# Side-chain swaps in a minibinder against a PAS domain S-box-containing protein

The target is a PAS domain S-box-containing protein from Catenuloplanes indicus, or possibly one domain of it.

Target sequence: MAAAVMLPAGLSGADAETWLHEAPFGLLAQDDAADPRFVYANRTAQWLFGYDREEFTGLPSRLSAAAADRTARAEFLESVRRNGFVRGYRGLRVTREGRPFWTEDVTVWNLEAGQAALIPRWTDA

Starting binder sequence: MTEEEKEKLENKYLKLFIELMGLYLQALLEGKITEEEFERVMKVMGKALEILEKGDEEEMKEFIKKMKEAIREVKEKYFNQ

Co-folded model of the target and the binder:
Amino acid sequence: MAAAVMLPAGLSGADAETWLHEAPFGLLAQDDAADPRFVYANRTAQWLFGYDREEFTGLPSRLSAAAADRTARAEFLESVRRNGFVRGYRGLRVTREGRPFWTEDVTVWNLEAGQAALIPRWTDA
Amino acid sequence: MTEEEKEKLENKYLKLFIELMGLYLQALLEGKITEEEFERVMKVMGKALEILEKGDEEEMKEFIKKMKEAIREVKEKYFNQ
Repeated sequence: MAAAVMLPAGLSGADAETWLHEAPFGLLAQDDAADPRFVYANRTAQWLFGYDREEFTGLPSRLSAAAADRTARAEFLESVRRNGFVRGYRGLRVTREGRPFWTEDVTVWNLEAGQAALIPRWTDA
Repeated sequence: MTEEEKEKLENKYLKLFIELMGLYLQALLEGKITEEEFERVMKVMGKALEILEKGDEEEMKEFIKKMKEAIREVKEKYFNQ
């Protein structure tokens, strides 16, 4: 849906071309430890959450969810572990600097040793 | 196409999409492809996601064929299947 693709405010033609050549979704992966940690974040996710690759790697993934949402998120991820994958998830997330935002229509699925999330849209909180 | 048939097609499409994404991500994490190669894959998969969001039956059916072939090739090349 073209209306769901967002360009950051102030993009010029050159900046827009760079943006269009990057993936138009966030992609995250976490391990299957008791307190799962991120093992991968694509460039879009890095920009969206405000962490670079080094900062993301090893970060407890629960810290990227707003504190009030962490219990609901944990229950959701457990349901994904049982059922294989779920689409349509909406989560209240938080950037490195503490700014809340929504991830919309997220698909989460099981990896061999962890889980991955694909974030096609996000909105301000 | 009925609403039920559309949902079934979209679910089939999404399952192939996440399988293919998972294979490429696993290859990256195992060091079998570079981050630069993975970023090129991500651009192609972005197009695949646009096709799903648009919901066009013919485009989805065509890209399903491409994803099935890519899954076979990735498994053969990186996972010895």

All structures, and all gains, losses and ties in binding, are computed estimates rather than measurements.

## 1. L25A

Binder L25, in helix 1, rests against target Y40 and L111. With L25A, the binder is predicted to hold the target less firmly than the starting design, which remains the baseline until a variant improves on it. The variant has no reliably modelled binding mode. Alanine is probably too short to fill the space between these two target side chains.

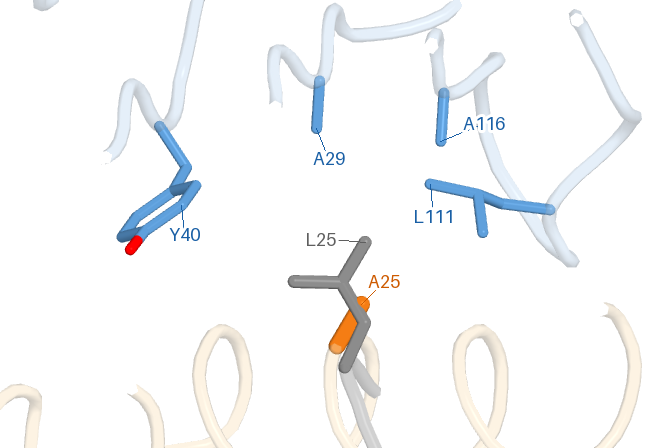
L25A beside target Y40 and L111, with the old side chain in gray, the new one in orange and target residues in blue. Dashes in these pictures mark polar contacts in a single prediction; some don't hold up in repeat predictions, and the text doesn't count them.

## 2. L28E

Binder L28, a turn further along helix 1, also touches target Y40. In a word, the predicted effect of L28E is neutral, and the swap is not kept. Glutamate still meets Y40 and adds a salt bridge to target R53, while binder M21 loses contact with target L27. The gain and the loss may cancel.

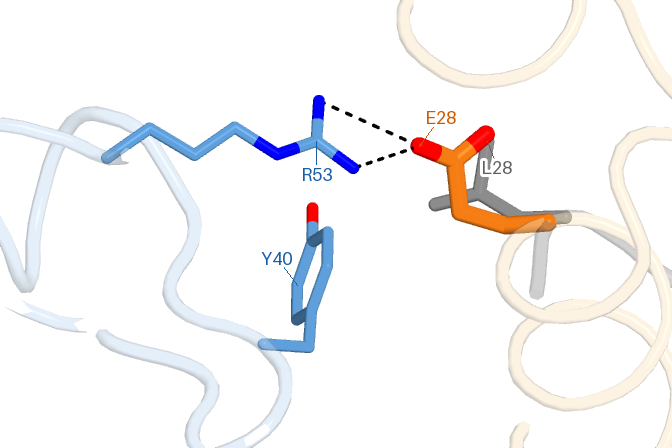
L28E with target Y40 and R53.

## 3. F17R

The ring of binder F17, in helix 1, lies against target L118. Following F17R, the target is expected to be bound less well than by the baseline. The variant cannot be placed on the target with confidence. A charged, flexible arginine is likely a poor substitute for an aromatic ring beside a nonpolar leucine.

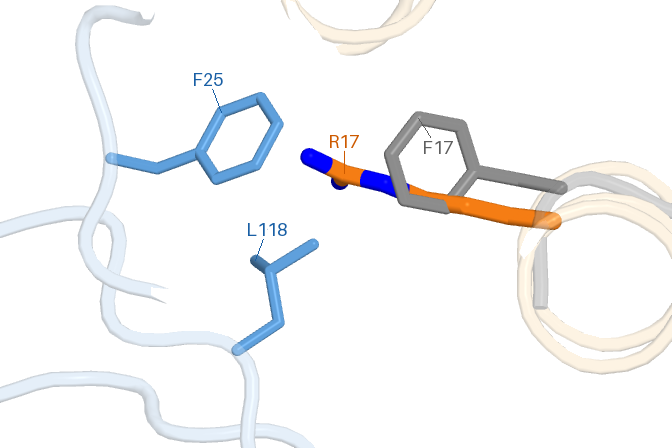
F17R laid onto the earlier design's pose, near target F25 and L118.

## 4. K47P

Binder K47, in helix 2, has no consistent contact with the target. In terms of predicted binding, K47P is an improvement, and this variant becomes the baseline. Proline makes no lasting contact either, but the binder shifts on the target. Proline tends to bend helices and might reposition its neighbors, though the contacts alone do not explain the gain.

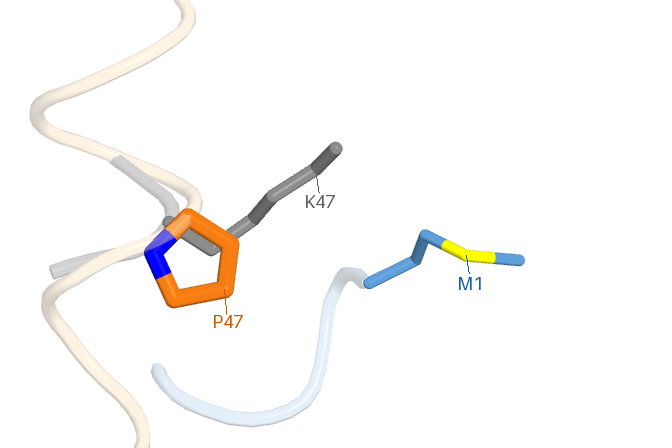
K47P near target M1, with the old binder laid onto the new pose.

## 5. E73K

This swap reverses the charge of binder E73, a helix 3 residue with no regular target partner. With E73K, the modelled binder holds the target about as firmly, so the baseline stands. Lysine also finds no partner. The binder moves and its V44 parts from target L7, apparently at little net cost.

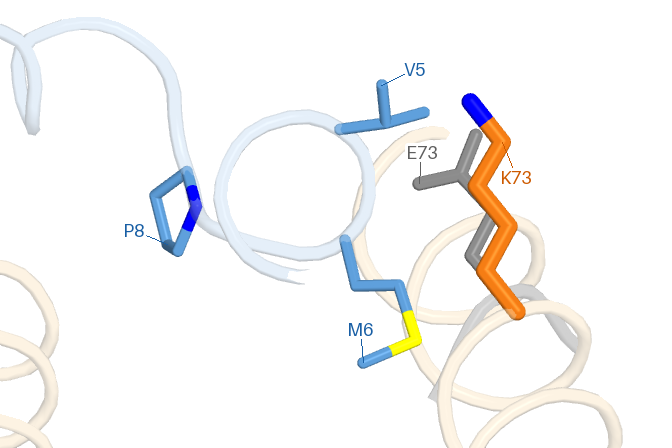
E73K with target V5, M6 and P8.

## 6. L29E

Binder L29, late in helix 1, contacts target V39. In short, the prediction for L29E is far worse than for the baseline. No dependable bound arrangement emerges. The likely cause is the loss of a hydrophobic contact, together with the cost of stripping water from a carboxylate next to valine.

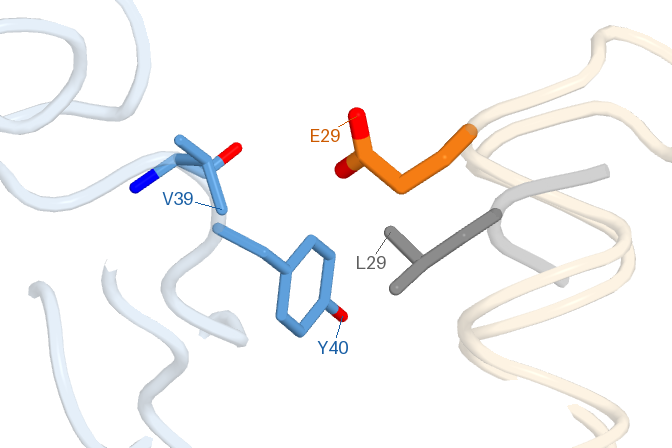
L29E with target V39 and Y40.

## 7. G22E

Binder G22, in helix 1, only grazes target W109 and L111. Following G22E, the target is predicted to be bound much more weakly than by the baseline. Glutamate presses against L111, and binder L29 loses its contact with target V39. Glycine may permit a close approach that a long, charged side chain obstructs.

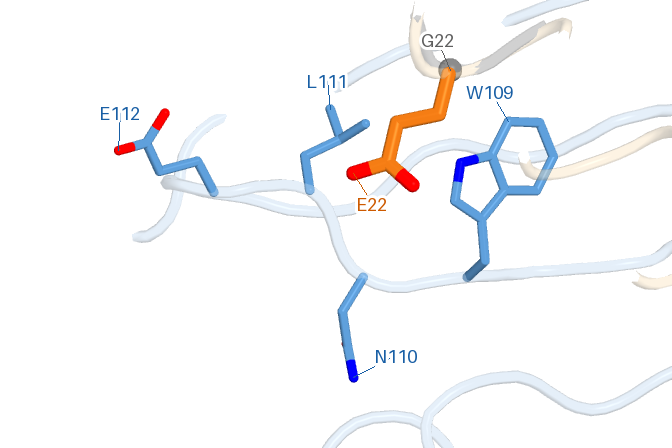
G22E with target W109, N110, L111 and E112.

## 8. N11A

Binder N11, in helix 1, forms a hydrogen bond with target R87. For computed binding, N11A is a step backward from the baseline. Alanine merely brushes R87, the binder shifts, and its K15 leaves target F85. The hydrogen bond probably helps anchor this end of the helix.

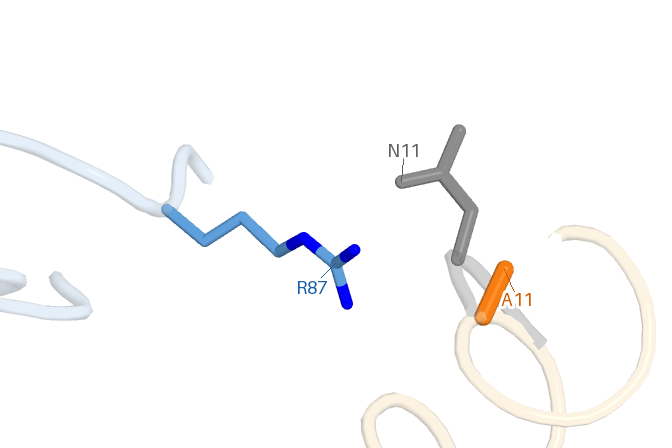
N11A with target R87.

## 9. K43R

Binder K43, in helix 2, sits near another positive charge, the target's own R43. With K43R, the binder is predicted to hold the target more firmly, and the swap joins K47P in the baseline.

The like charges remain close, but the new arginine hydrogen-bonds to the backbone of target W19 and H21 and lies against both residues and E22. Elsewhere, binder Y24 gains a hydrogen bond to the backbone of target M6, while binder A70 and K77 reach target P8 and M6, respectively. Arginine's broad guanidinium group offers several hydrogen-bond donors and may help seat the binder.

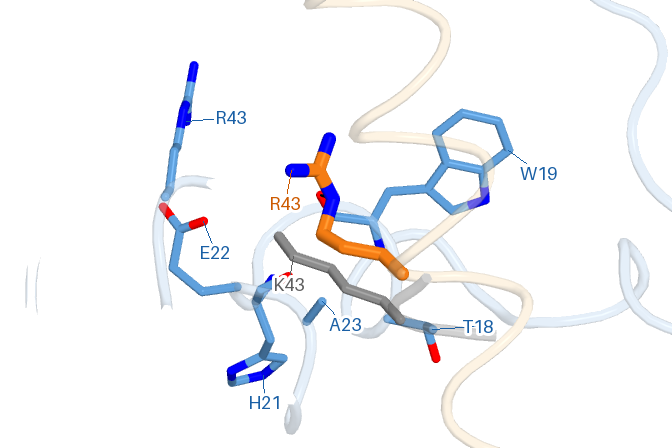
K43R with target W19, H21, E22 and R43.

## 10. Y24F

Binder Y24, in helix 1, hydrogen-bonds to the backbone of target M6 and touches M6 and P8. The computed verdict on Y24F is, in a word, neutral, and tyrosine stays. Phenylalanine, lacking the hydroxyl, keeps no persistent contact. Binder Y78 also loses a hydrogen bond to target M6 and binder E35 loses packing against target R53, while binder M21 gains target W109. The bonds to M6 appear dispensable, or their loss is offset.

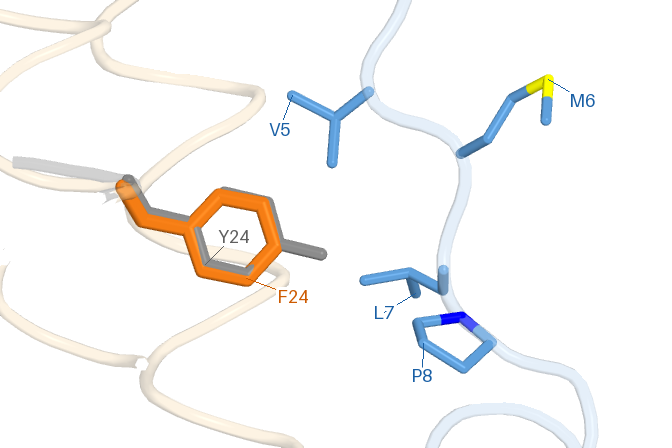
Y24F with target V5, M6, L7 and P8.

## 11. Q26L

Binder Q26, in helix 1, makes only glancing contact with target E112 in the baseline. Following Q26L, the target is expected to be bound far less well. Leucine finds no stable partner, and binder E35 no longer rests against target R53. A nonpolar group may be ill suited beside E112, to which glutamine hydrogen-bonds in the starting design.

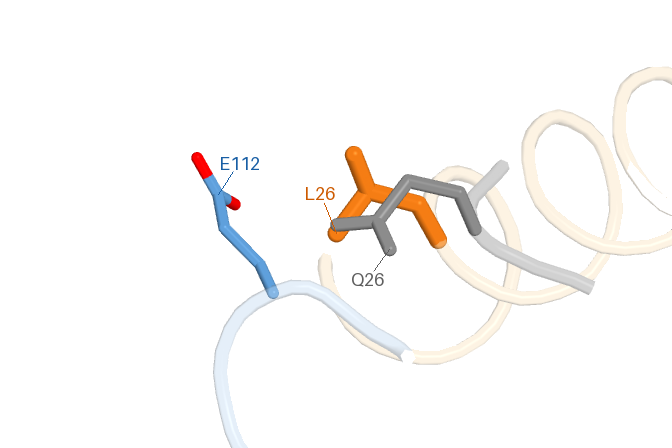
Q26L with target E112.

## 12. Q26G

This swap removes the side chain of binder Q26, which lightly touches target E112. In terms of predicted binding, Q26G is a large step backward from the baseline. Glycine makes no sustained contact. Binder M21 and L49 gain packing, but binder Y24, E37 and E39 lose theirs with target P8, V5 and R43, respectively. Since leucine and glycine both fare badly, the polar amide may matter more than its light contact suggests.

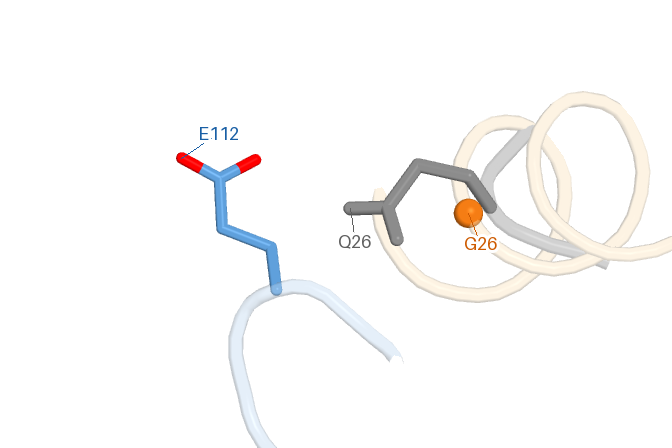
Q26G with target E112.

## 13. R43L

Binder R43 touches target W19, H21 and E22, hydrogen-bonding to the backbone of the first two. With R43L, the binder is predicted to hold the target about as firmly, so the baseline keeps arginine. Leucine settles against target W19 and L20. Binder E53 gains a salt bridge to target R121, while binder E35 and E39 give up interactions. Nonpolar packing and relief of charge repulsion may make up for the missing hydrogen bonds.

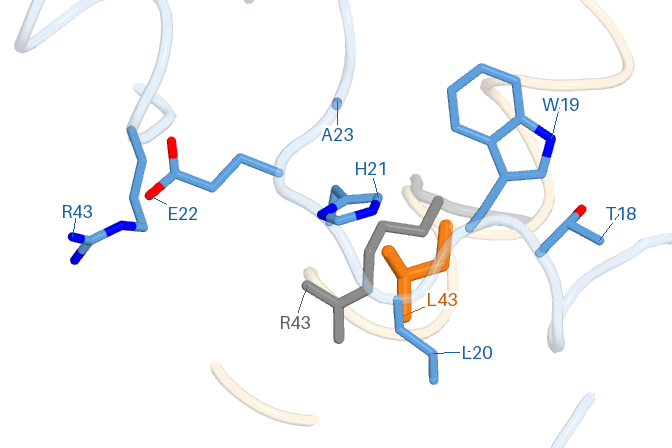
Binder swap R43L with target W19, L20, H21 and E22.

## 14. L28F

Binder L28 still leans on target Y40. Summed up in a word, L28F is predicted to be better, and it is carried into the baseline. Phenylalanine contacts the same tyrosine, although binder R43 loses its hydrogen bond to target W19. An aromatic ring plausibly covers Y40 more fully than either leucine or glutamate does.

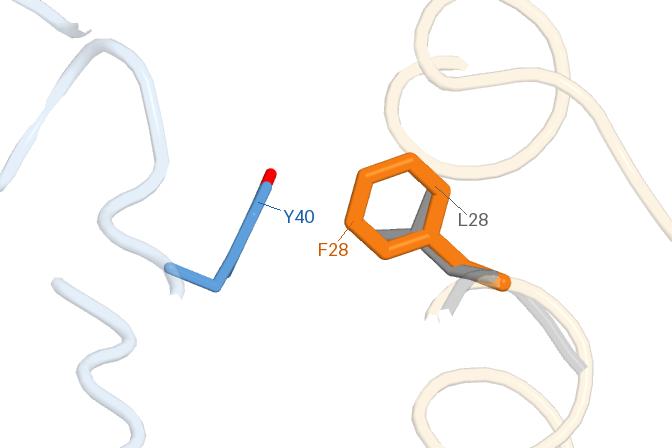
L28F with target Y40.

## 15. G31W

Binder G31 lies in the loop between helices 1 and 2, without a consistent target contact. Following G31W, the modelled target is bound far more weakly than by the baseline. Tryptophan gains no partner, and binder Y24 and E73 lose their contacts with target M6. The effect is probably indirect, since glycine allows backbone angles in turns that other residues adopt poorly.

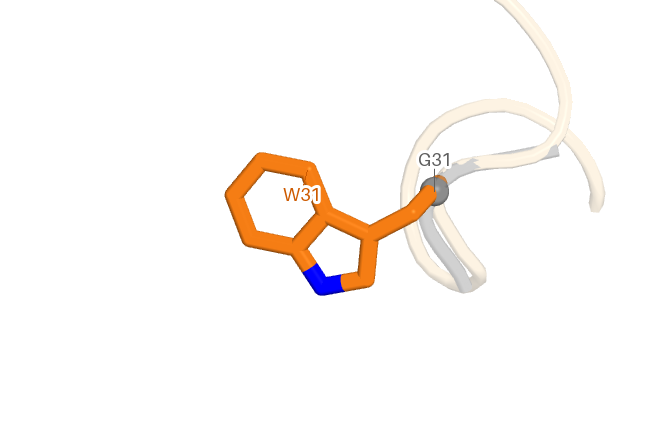
G31W, with no target residue close enough to be drawn.

## 16. M42E

Binder M42, in helix 2, nestles among target F25, L27, Y40 and N42. For predicted binding, M42E is an improvement over the baseline, and it is kept. Glutamate preserves these contacts and adds hydrogen bonds to Y40 and N42. Binder E39 gains a salt bridge to target R43, and binder R43 recovers its bond to target W19, although some packing on target V5 and M6 is lost. The site seems to suit a side chain with a nonpolar stem and a tip that accepts hydrogen bonds.

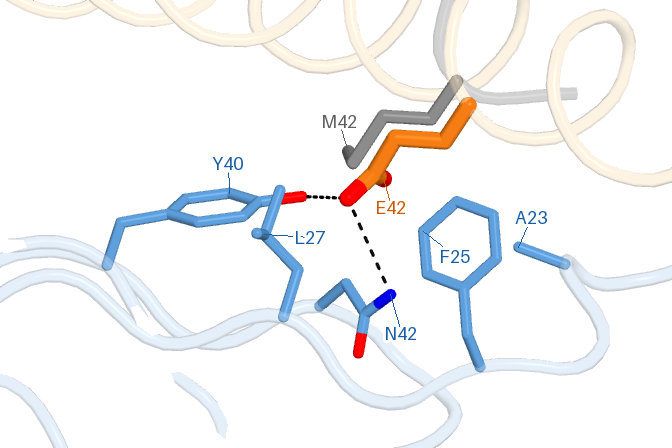
M42E with target F25, L27, Y40 and N42.

## 17. V44M

Binder V44, in helix 2, touches target L7, L11 and W19. With V44M, the binder is expected to hold the target about as firmly as the baseline does, and valine stays. Methionine keeps L7 but exchanges the other partners for target V5. One set of hydrophobic contacts seems roughly as useful as the other.

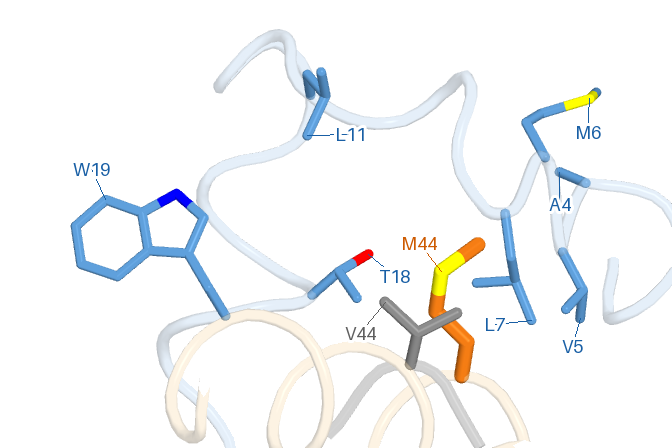
V44M with target V5, L7, L11 and W19.

## 18. E37N

Binder E37, in helix 2, has no persistent target contact in the baseline. In terms of computed binding, E37N is a major step backward. The variant yields no trustworthy placement, so contacts cannot explain the loss. Asparagine favors helices less than glutamate does and removes a charge, either of which might unsettle the binder.

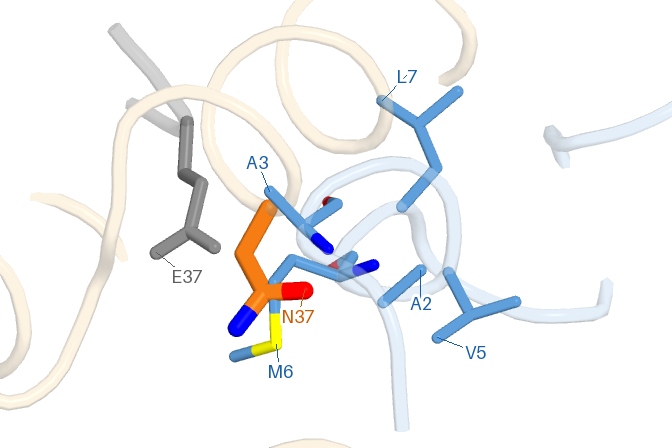
E37N laid onto the earlier design's pose, near target A2, A3, V5, M6 and L7.

## The best design and what the target favors

The best design carries L28F+M42E+K43R+K47P. It is predicted to bind far better than the starting design, and its interface is modelled with confidence.

Final binder sequence: MTEEEKEKLENKYLKLFIELMGLYLQAFLEGKITEEEFERVERVMGPALEILEKGDEEEMKEFIKKMKEAIREVKEKYFNQ

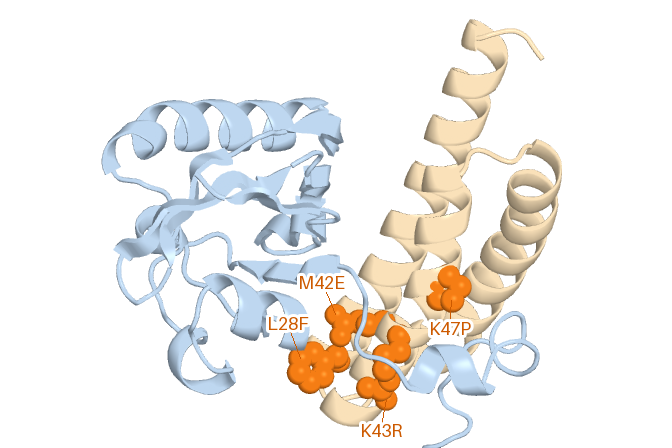
The whole final complex, with the target in pale blue, the binder in pale orange and the side chains of L28F+M42E+K43R+K47P as orange spheres.

The predictions favor a largely hydrophobic face on binder helix 1. They prefer phenylalanine at position 17 against target L118, leucine at 25 against target Y40 and L111, an aromatic ring at 28 against Y40, and leucine at 29. Binder I18 and M21 extend this face but are untested. Glycine at 22 appears to leave needed room, while the amides of binder N11 and Q26 hydrogen-bond to target R87 and E112, respectively.

On helix 2, the predictions favor mixed chemistry. Glutamate at 42 combines packing with hydrogen bonds to target Y40 and N42. Arginine or leucine serves at 43 beside target W19, and valine or methionine at 44 beside target L7. Proline is preferred to lysine at 47, perhaps for its effect on shape. Binder E35, E39 and E53 form modelled salt bridges with target R53, R43 and R121, respectively, though no variant tests them directly.

The predictions disfavor arginine at binder position 17, glutamate at 22 or 29, alanine at 11 or 25, and loss of the amide at 26. They also caution against treating residues without target contacts as free to change, since G31W and E37N both bring large predicted losses.